Q: The target is a phage protein from an Omnitrophica bacterium, possibly just one domain: MGIRKIINKFSVGKQKNAFYAVVKCSDCGEEVRVRIESSSDFQAEYDKNNPEHCYTIKKEIIGKNCYNLMKISLALTREARLLFADTQDCEFIAFKRETEHAT

The starting binder is a nanobody, numbered sequentially along its chain: EVQLVESGGGQVETGGSLRLSCQASGSTSSIEIIAWFRQRPGKEREFVATIDISTGTTTYGSSVKGRFTISRDNAKSTVYLQMNSLKPEDTAVYYCYAQTYSGASWGQGTQVTVSS

Which site are we looking at?

A: Mostly strands, including target Arg33 to Glu37, Lys59 to Gly63, Tyr67, Leu69 and Gln88, with Asp41 and Lys64 in loops. All structures and effects on binding here are computed predictions, not measurements.

Q: Does T50R/Q99E/G103Q damage binding?

A: It does; predicted binding suffers. The variant adds a positive charge in CDR2, and a negative charge and a polar side chain in CDR3. Neither it nor the starting nanobody docks convincingly, so contacts cannot explain the drop.

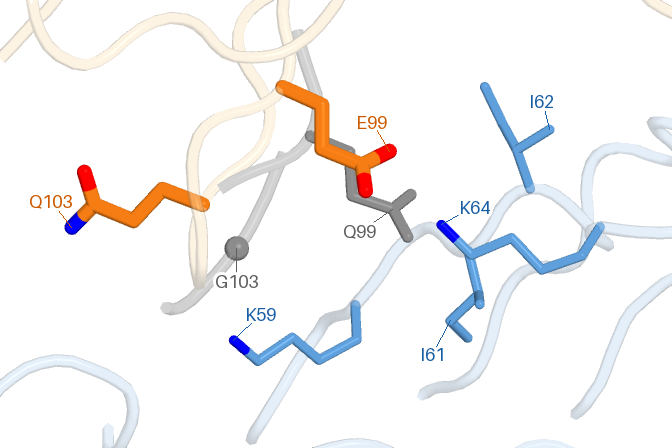
Q99E/G103Q near target Lys59, Ile61, Ile62 and Lys64, with old side chains gray, new ones orange and target residues blue. Only one of the repeated predictions is pictured each time, with dashes for its possible hydrogen bonds; the text counts only contacts that most of the models share.

Q: Suppose I introduce S102D. What happens to binding?

A: Predicted binding decreases. An acid replaces a small hydroxyl side chain in CDR3, and the binder's placement remains uncertain.

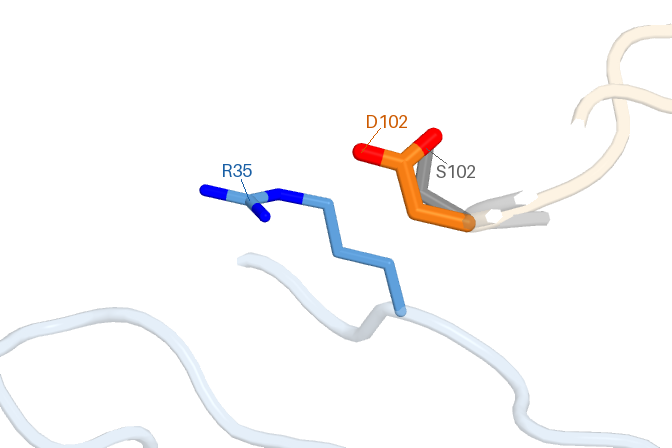
S102D near target Arg35, with the old binder laid onto the new pose.

Q: Does S102W tend to improve or spoil binding?

A: It seems to do neither in the prediction, so it is not kept. The variant does settle into a pose, with its large indole ring against target Arg35 and Glu37 and a backbone hydrogen bond to target Lys59.

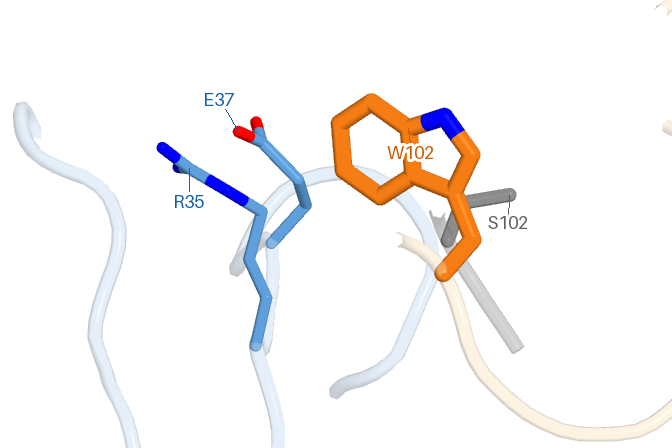
S102W beside target Arg35 and Glu37.

Q: Does T50I harm binding?

A: Yes, modelled binding suffers. This CDR2 position loses its hydroxyl and becomes more hydrophobic, but there is no reliable pose to interpret before or after.

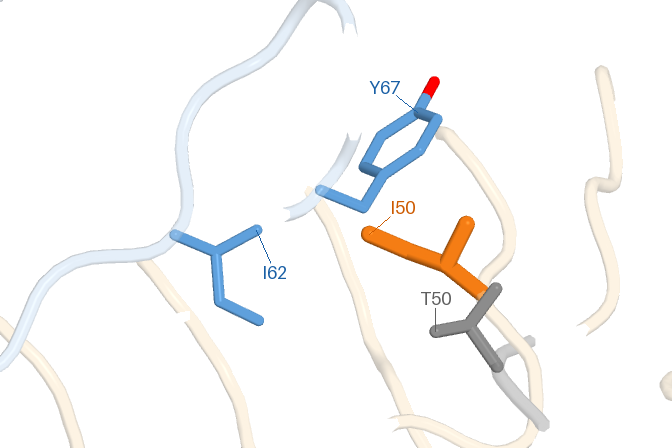
T50I near target Ile62 and Tyr67.

Q: What happens with T50Y/Y97H/G103I?

A: Predicted binding decreases. The variant adds bulk in CDR2 and CDR3 and exchanges a CDR3 tyrosine for the smaller histidine. Docking stays unresolved, and no single substitution can be blamed.

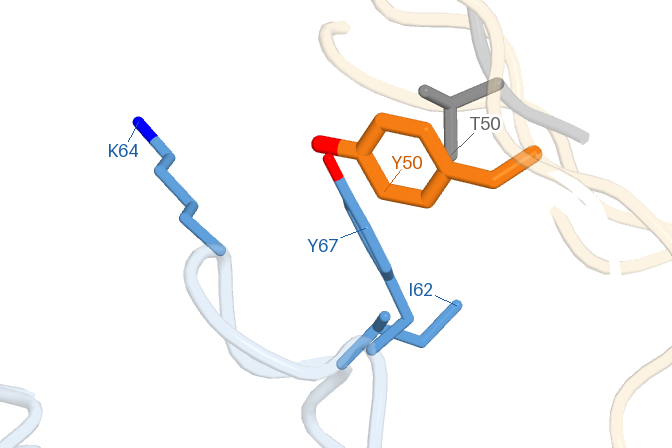
T50Y near target Ile62, Lys64 and Tyr67.

Q: Is Y101E likely to help or hurt?

A: It is predicted to help greatly, and this becomes the working design. The previously unsettled binder takes a defined pose, with Glu101 in CDR3 hydrogen-bonded to target Arg35, backbone to backbone. That bond needs no particular side chain, but an acid may suit the positive arginine nearby better than tyrosine does.

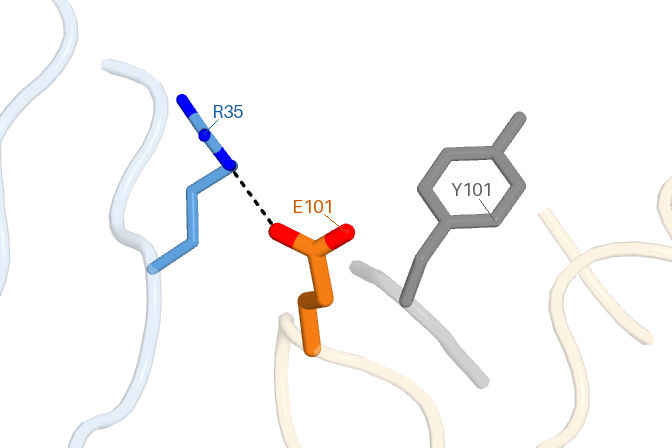
Y101E beside target Arg35.

Q: Assess whether D52Y damages binding.

A: It does; predicted binding weakens. Asp52 in CDR2 forms a salt bridge with target Lys64. Tyrosine only rests against that lysine, and binder Ile33 loses its own contact there. The ring apparently fails to make up for those losses.

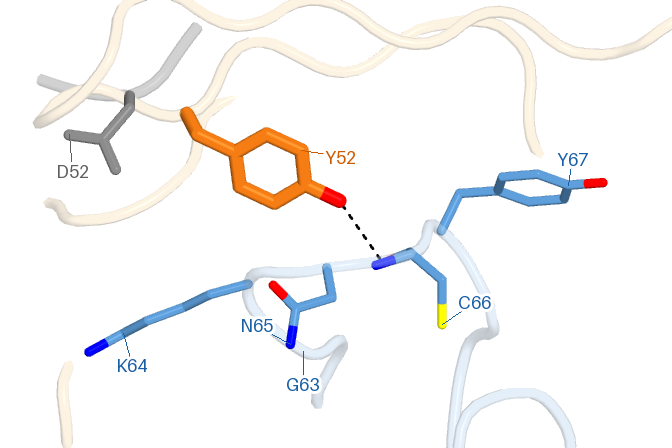
D52Y beside target Gly63 to Tyr67.

Q: If I introduce I53L/T55S/E101Y, how does binding respond?

A: Predicted binding falls sharply. The defined pose disappears, along with Glu101's backbone bond to target Arg35. Ile53 and Thr55 in CDR2 have no steady target contacts to lose, so undoing Y101E is the likeliest cause.

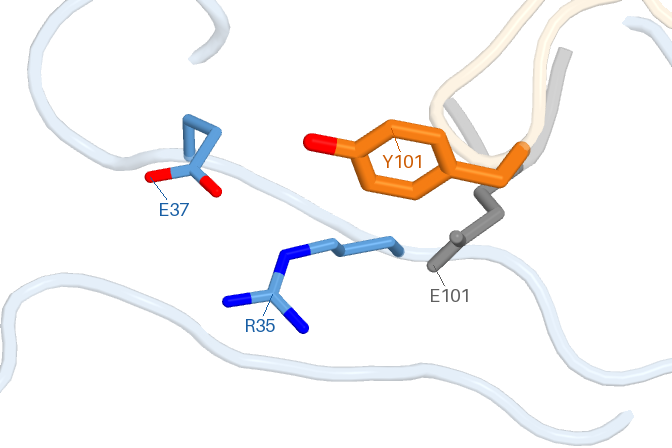
E101Y near target Arg35 and Glu37.

Q: Does Q99M/E101W/A104K improve or spoil binding?

A: It is expected to spoil it badly. In the working design, these CDR3 residues fasten onto the target's strands. Gln99 lies against target Ile61 and hydrogen-bonds to the backbone of Ile62, while Glu101 and Ala104 pair their backbones with target Arg35 and Glu60. With all three replaced, no dependable pose remains, and their effects cannot be separated.

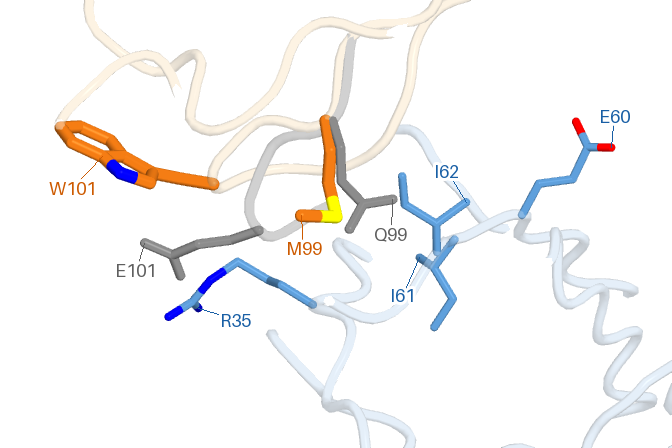
Q99M/E101W near target Arg35, Glu60, Ile61 and Ile62.

Q: Is Y97W harmful to binding?

A: Yes, modelled binding suffers greatly. Tyr97 in CDR3 sits against target Ile62 and hydrogen-bonds to its backbone. Tryptophan touches target Glu60 and Ile62 but lacks that bond, and the pose shifts. Binder Phe47 and Thr50 leave target Tyr67, and binder Asp52 loses its salt bridge.

Binder Glu32, Ile33 and Phe37 gain contacts with target Lys64, Tyr67 and Glu60, respectively, without compensating. The larger ring may push the binder into a poorer fit.

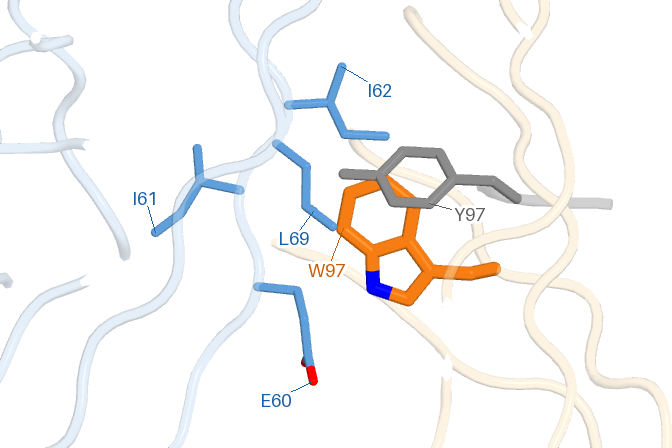
Y97W beside target Glu60, Ile61, Ile62 and Leu69.

Q: What does I33E do to binding?

A: Predicted binding drops steeply. Ile33 in CDR1 lies against target Lys64, and glutamate forms a salt bridge with it instead. That looks favorable, so the contacts alone do not explain the result. Perhaps hydrophobic contact with lysine's long carbon chain is worth more here than a charge pair that must shed water.

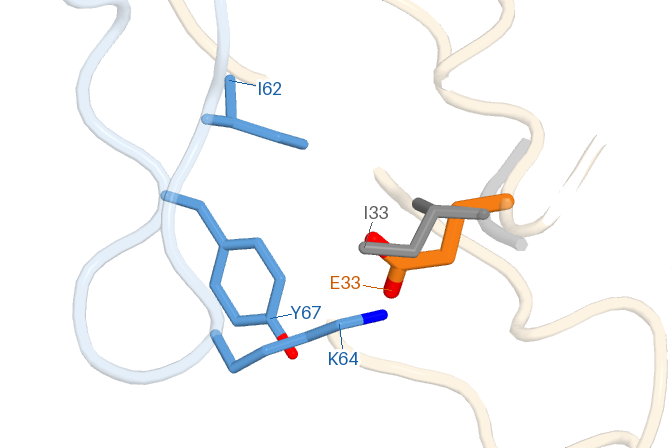
I33E beside target Ile62, Lys64 and Tyr67.

Q: Does T50R alone help or hurt the working design?

A: It hurts predicted binding. Thr50 rests on target Tyr67, whereas arginine lies along target Lys64 and hydrogen-bonds to the backbones of Gly63, Lys64 and Cys66. Binder Gln99 gains contact with target Ile62, but binder Ile33 and Asp52 both lose their hold on the lysine. The new bonds seem worth less than the contacts they displace.

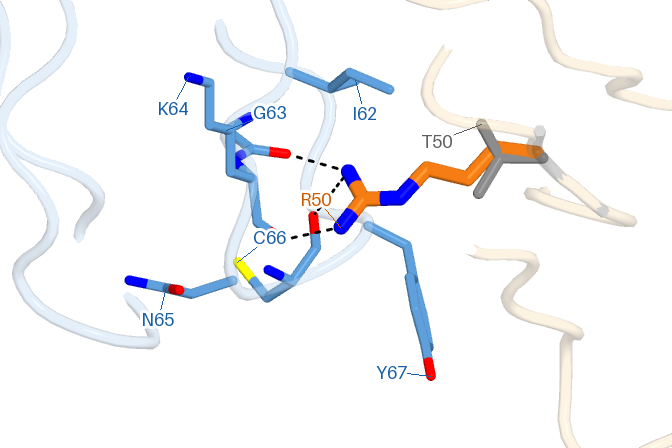
T50R beside target Ile62 to Tyr67.

Q: Would Q99E/E101Y/S102N damage binding?

A: Yes, severely, according to the prediction. The binder no longer docks reliably, losing these CDR3 residues' hydrogen bonds to target Ile62, Arg35 and Lys59. Restoring Tyr101 is again a plausible cause, though the other substitutions may contribute.

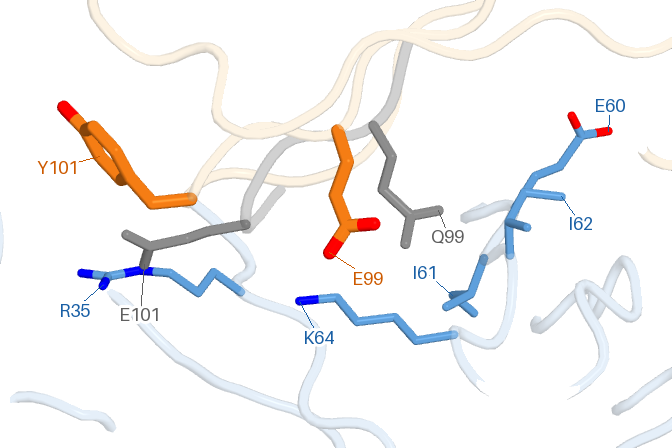
Q99E/E101Y near target Arg35, Glu60, Ile61, Ile62 and Lys64.

Q: Suppose I introduce A104N. What follows?

A: Computed binding decreases greatly. Ala104 nestles against target Glu60 while their backbones hydrogen-bond, and asparagine alone is enough to unsettle the pose. Such close backbone pairing may leave little room for a larger, polar side chain.

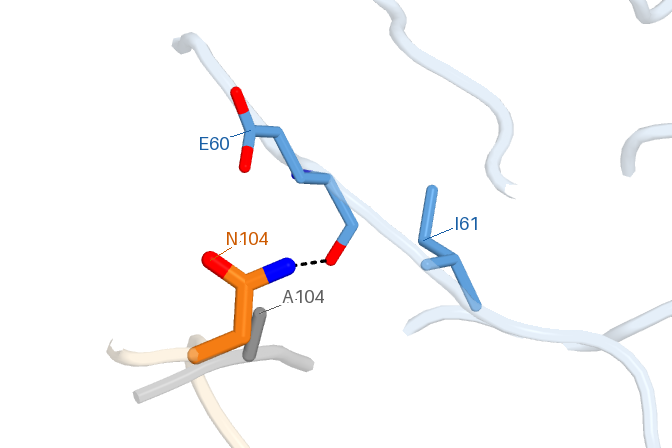
A104N near target Glu60 and Ile61.

Q: Does I53T/T59V/S102W tend to improve or spoil binding?

A: It improves predicted binding, and all three substitutions join the working design. Trp102 keeps serine's backbone bond to target Lys59 and spreads its ring over target Arg35, Ile36 and Glu37. In CDR2, Val59 touches target Tyr67 as threonine does, and position 53 still has no steady contact. Binder Glu101 now leans on target Arg35 and framework Glu44 hydrogen-bonds to target Gln88, while binder Asp52 loses its salt bridge.

The tryptophan's broad contact is a tempting explanation, but it is not isolated here, and S102W alone makes little difference to the starting nanobody.

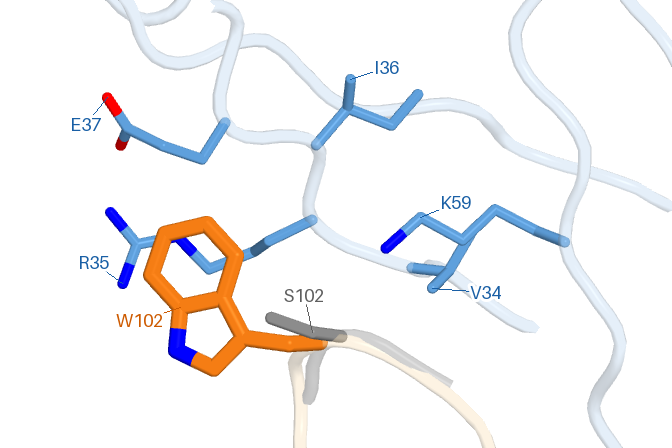
S102W beside target Val34 to Glu37 and Lys59.

Q: Assess whether Y97G damages binding.

A: It doesn't; predicted binding improves, and the substitution is kept. Glycine gives up tyrosine's hydrogen bond and only grazes target Ile62. However, binder Ile33, Arg45 and Ala104 gain packing against target Tyr67, Leu69 and Ile62, respectively. Removing the ring may let the surrounding surfaces close together, which also fits the poor result with tryptophan.

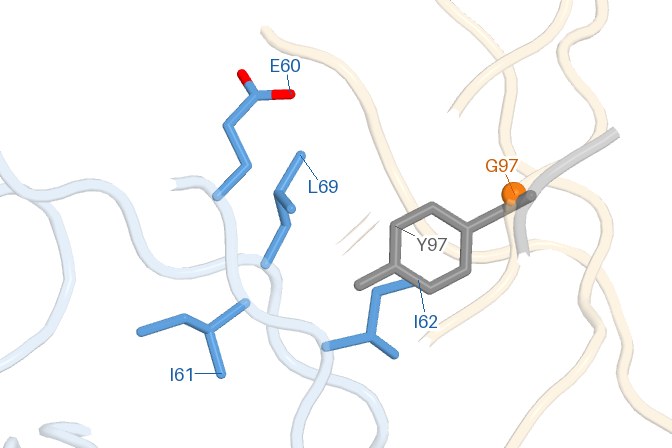
Y97G beside target Glu60, Ile61, Ile62 and Leu69.

Q: Which design comes out best overall?

A: The one carrying I53T/T59V/Y97G/Y101E/S102W, which has a confidently modelled interface and far better predicted binding than the start: EVQLVESGGGQVETGGSLRLSCQASGSTSSIEIIAWFRQRPGKEREFVATIDTSTGTTVYGSSVKGRFTISRDNAKSTVYLQMNSLKPEDTAVYYCGAQTEWGASWGQGTQVTVSS

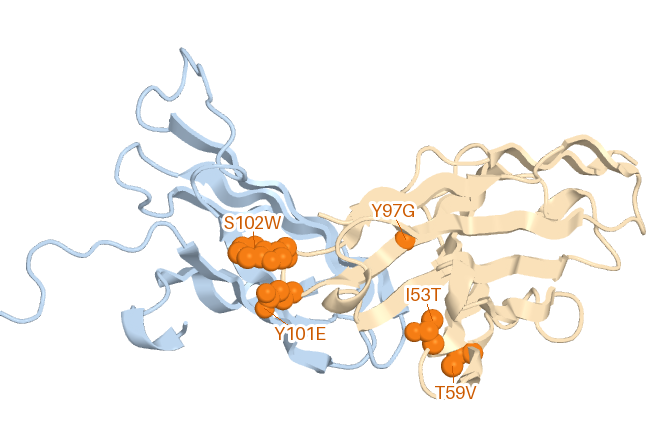
The whole final complex, with the target pale blue, the binder pale orange and side chains that differ from the start as orange spheres.

Q: What does this target want from a binder?

A: The predictions favor a CDR3 that hydrogen-bonds along the target's strands. Glu101 has the clearest support, and in the best design it adds a salt bridge to its backbone bond with target Arg35. Gln99 offers an amide to the backbone of target Ile62, and small Ala104 fits against target Glu60. Trp102 covers target Arg35 to Glu37, though its own benefit is uncertain. At binder position 97, glycine is preferred to a large ring.

Around that core, the favored design relies largely on hydrophobic packing. Binder Ile33, Phe47, Thr50 and Val59 meet target Tyr67, framework Phe37 and Trp106 cover target Ile62, and framework Arg45 and Trp106 reach target Leu69.

The predictions disfavor tyrosine at binder positions 52 and 101, tryptophan at 97, asparagine at 104, and trading the packing of Ile33 or Thr50 for charged contacts. An extra salt bridge or hydrogen bond around target Lys64 is not expected to help if it costs the existing fit.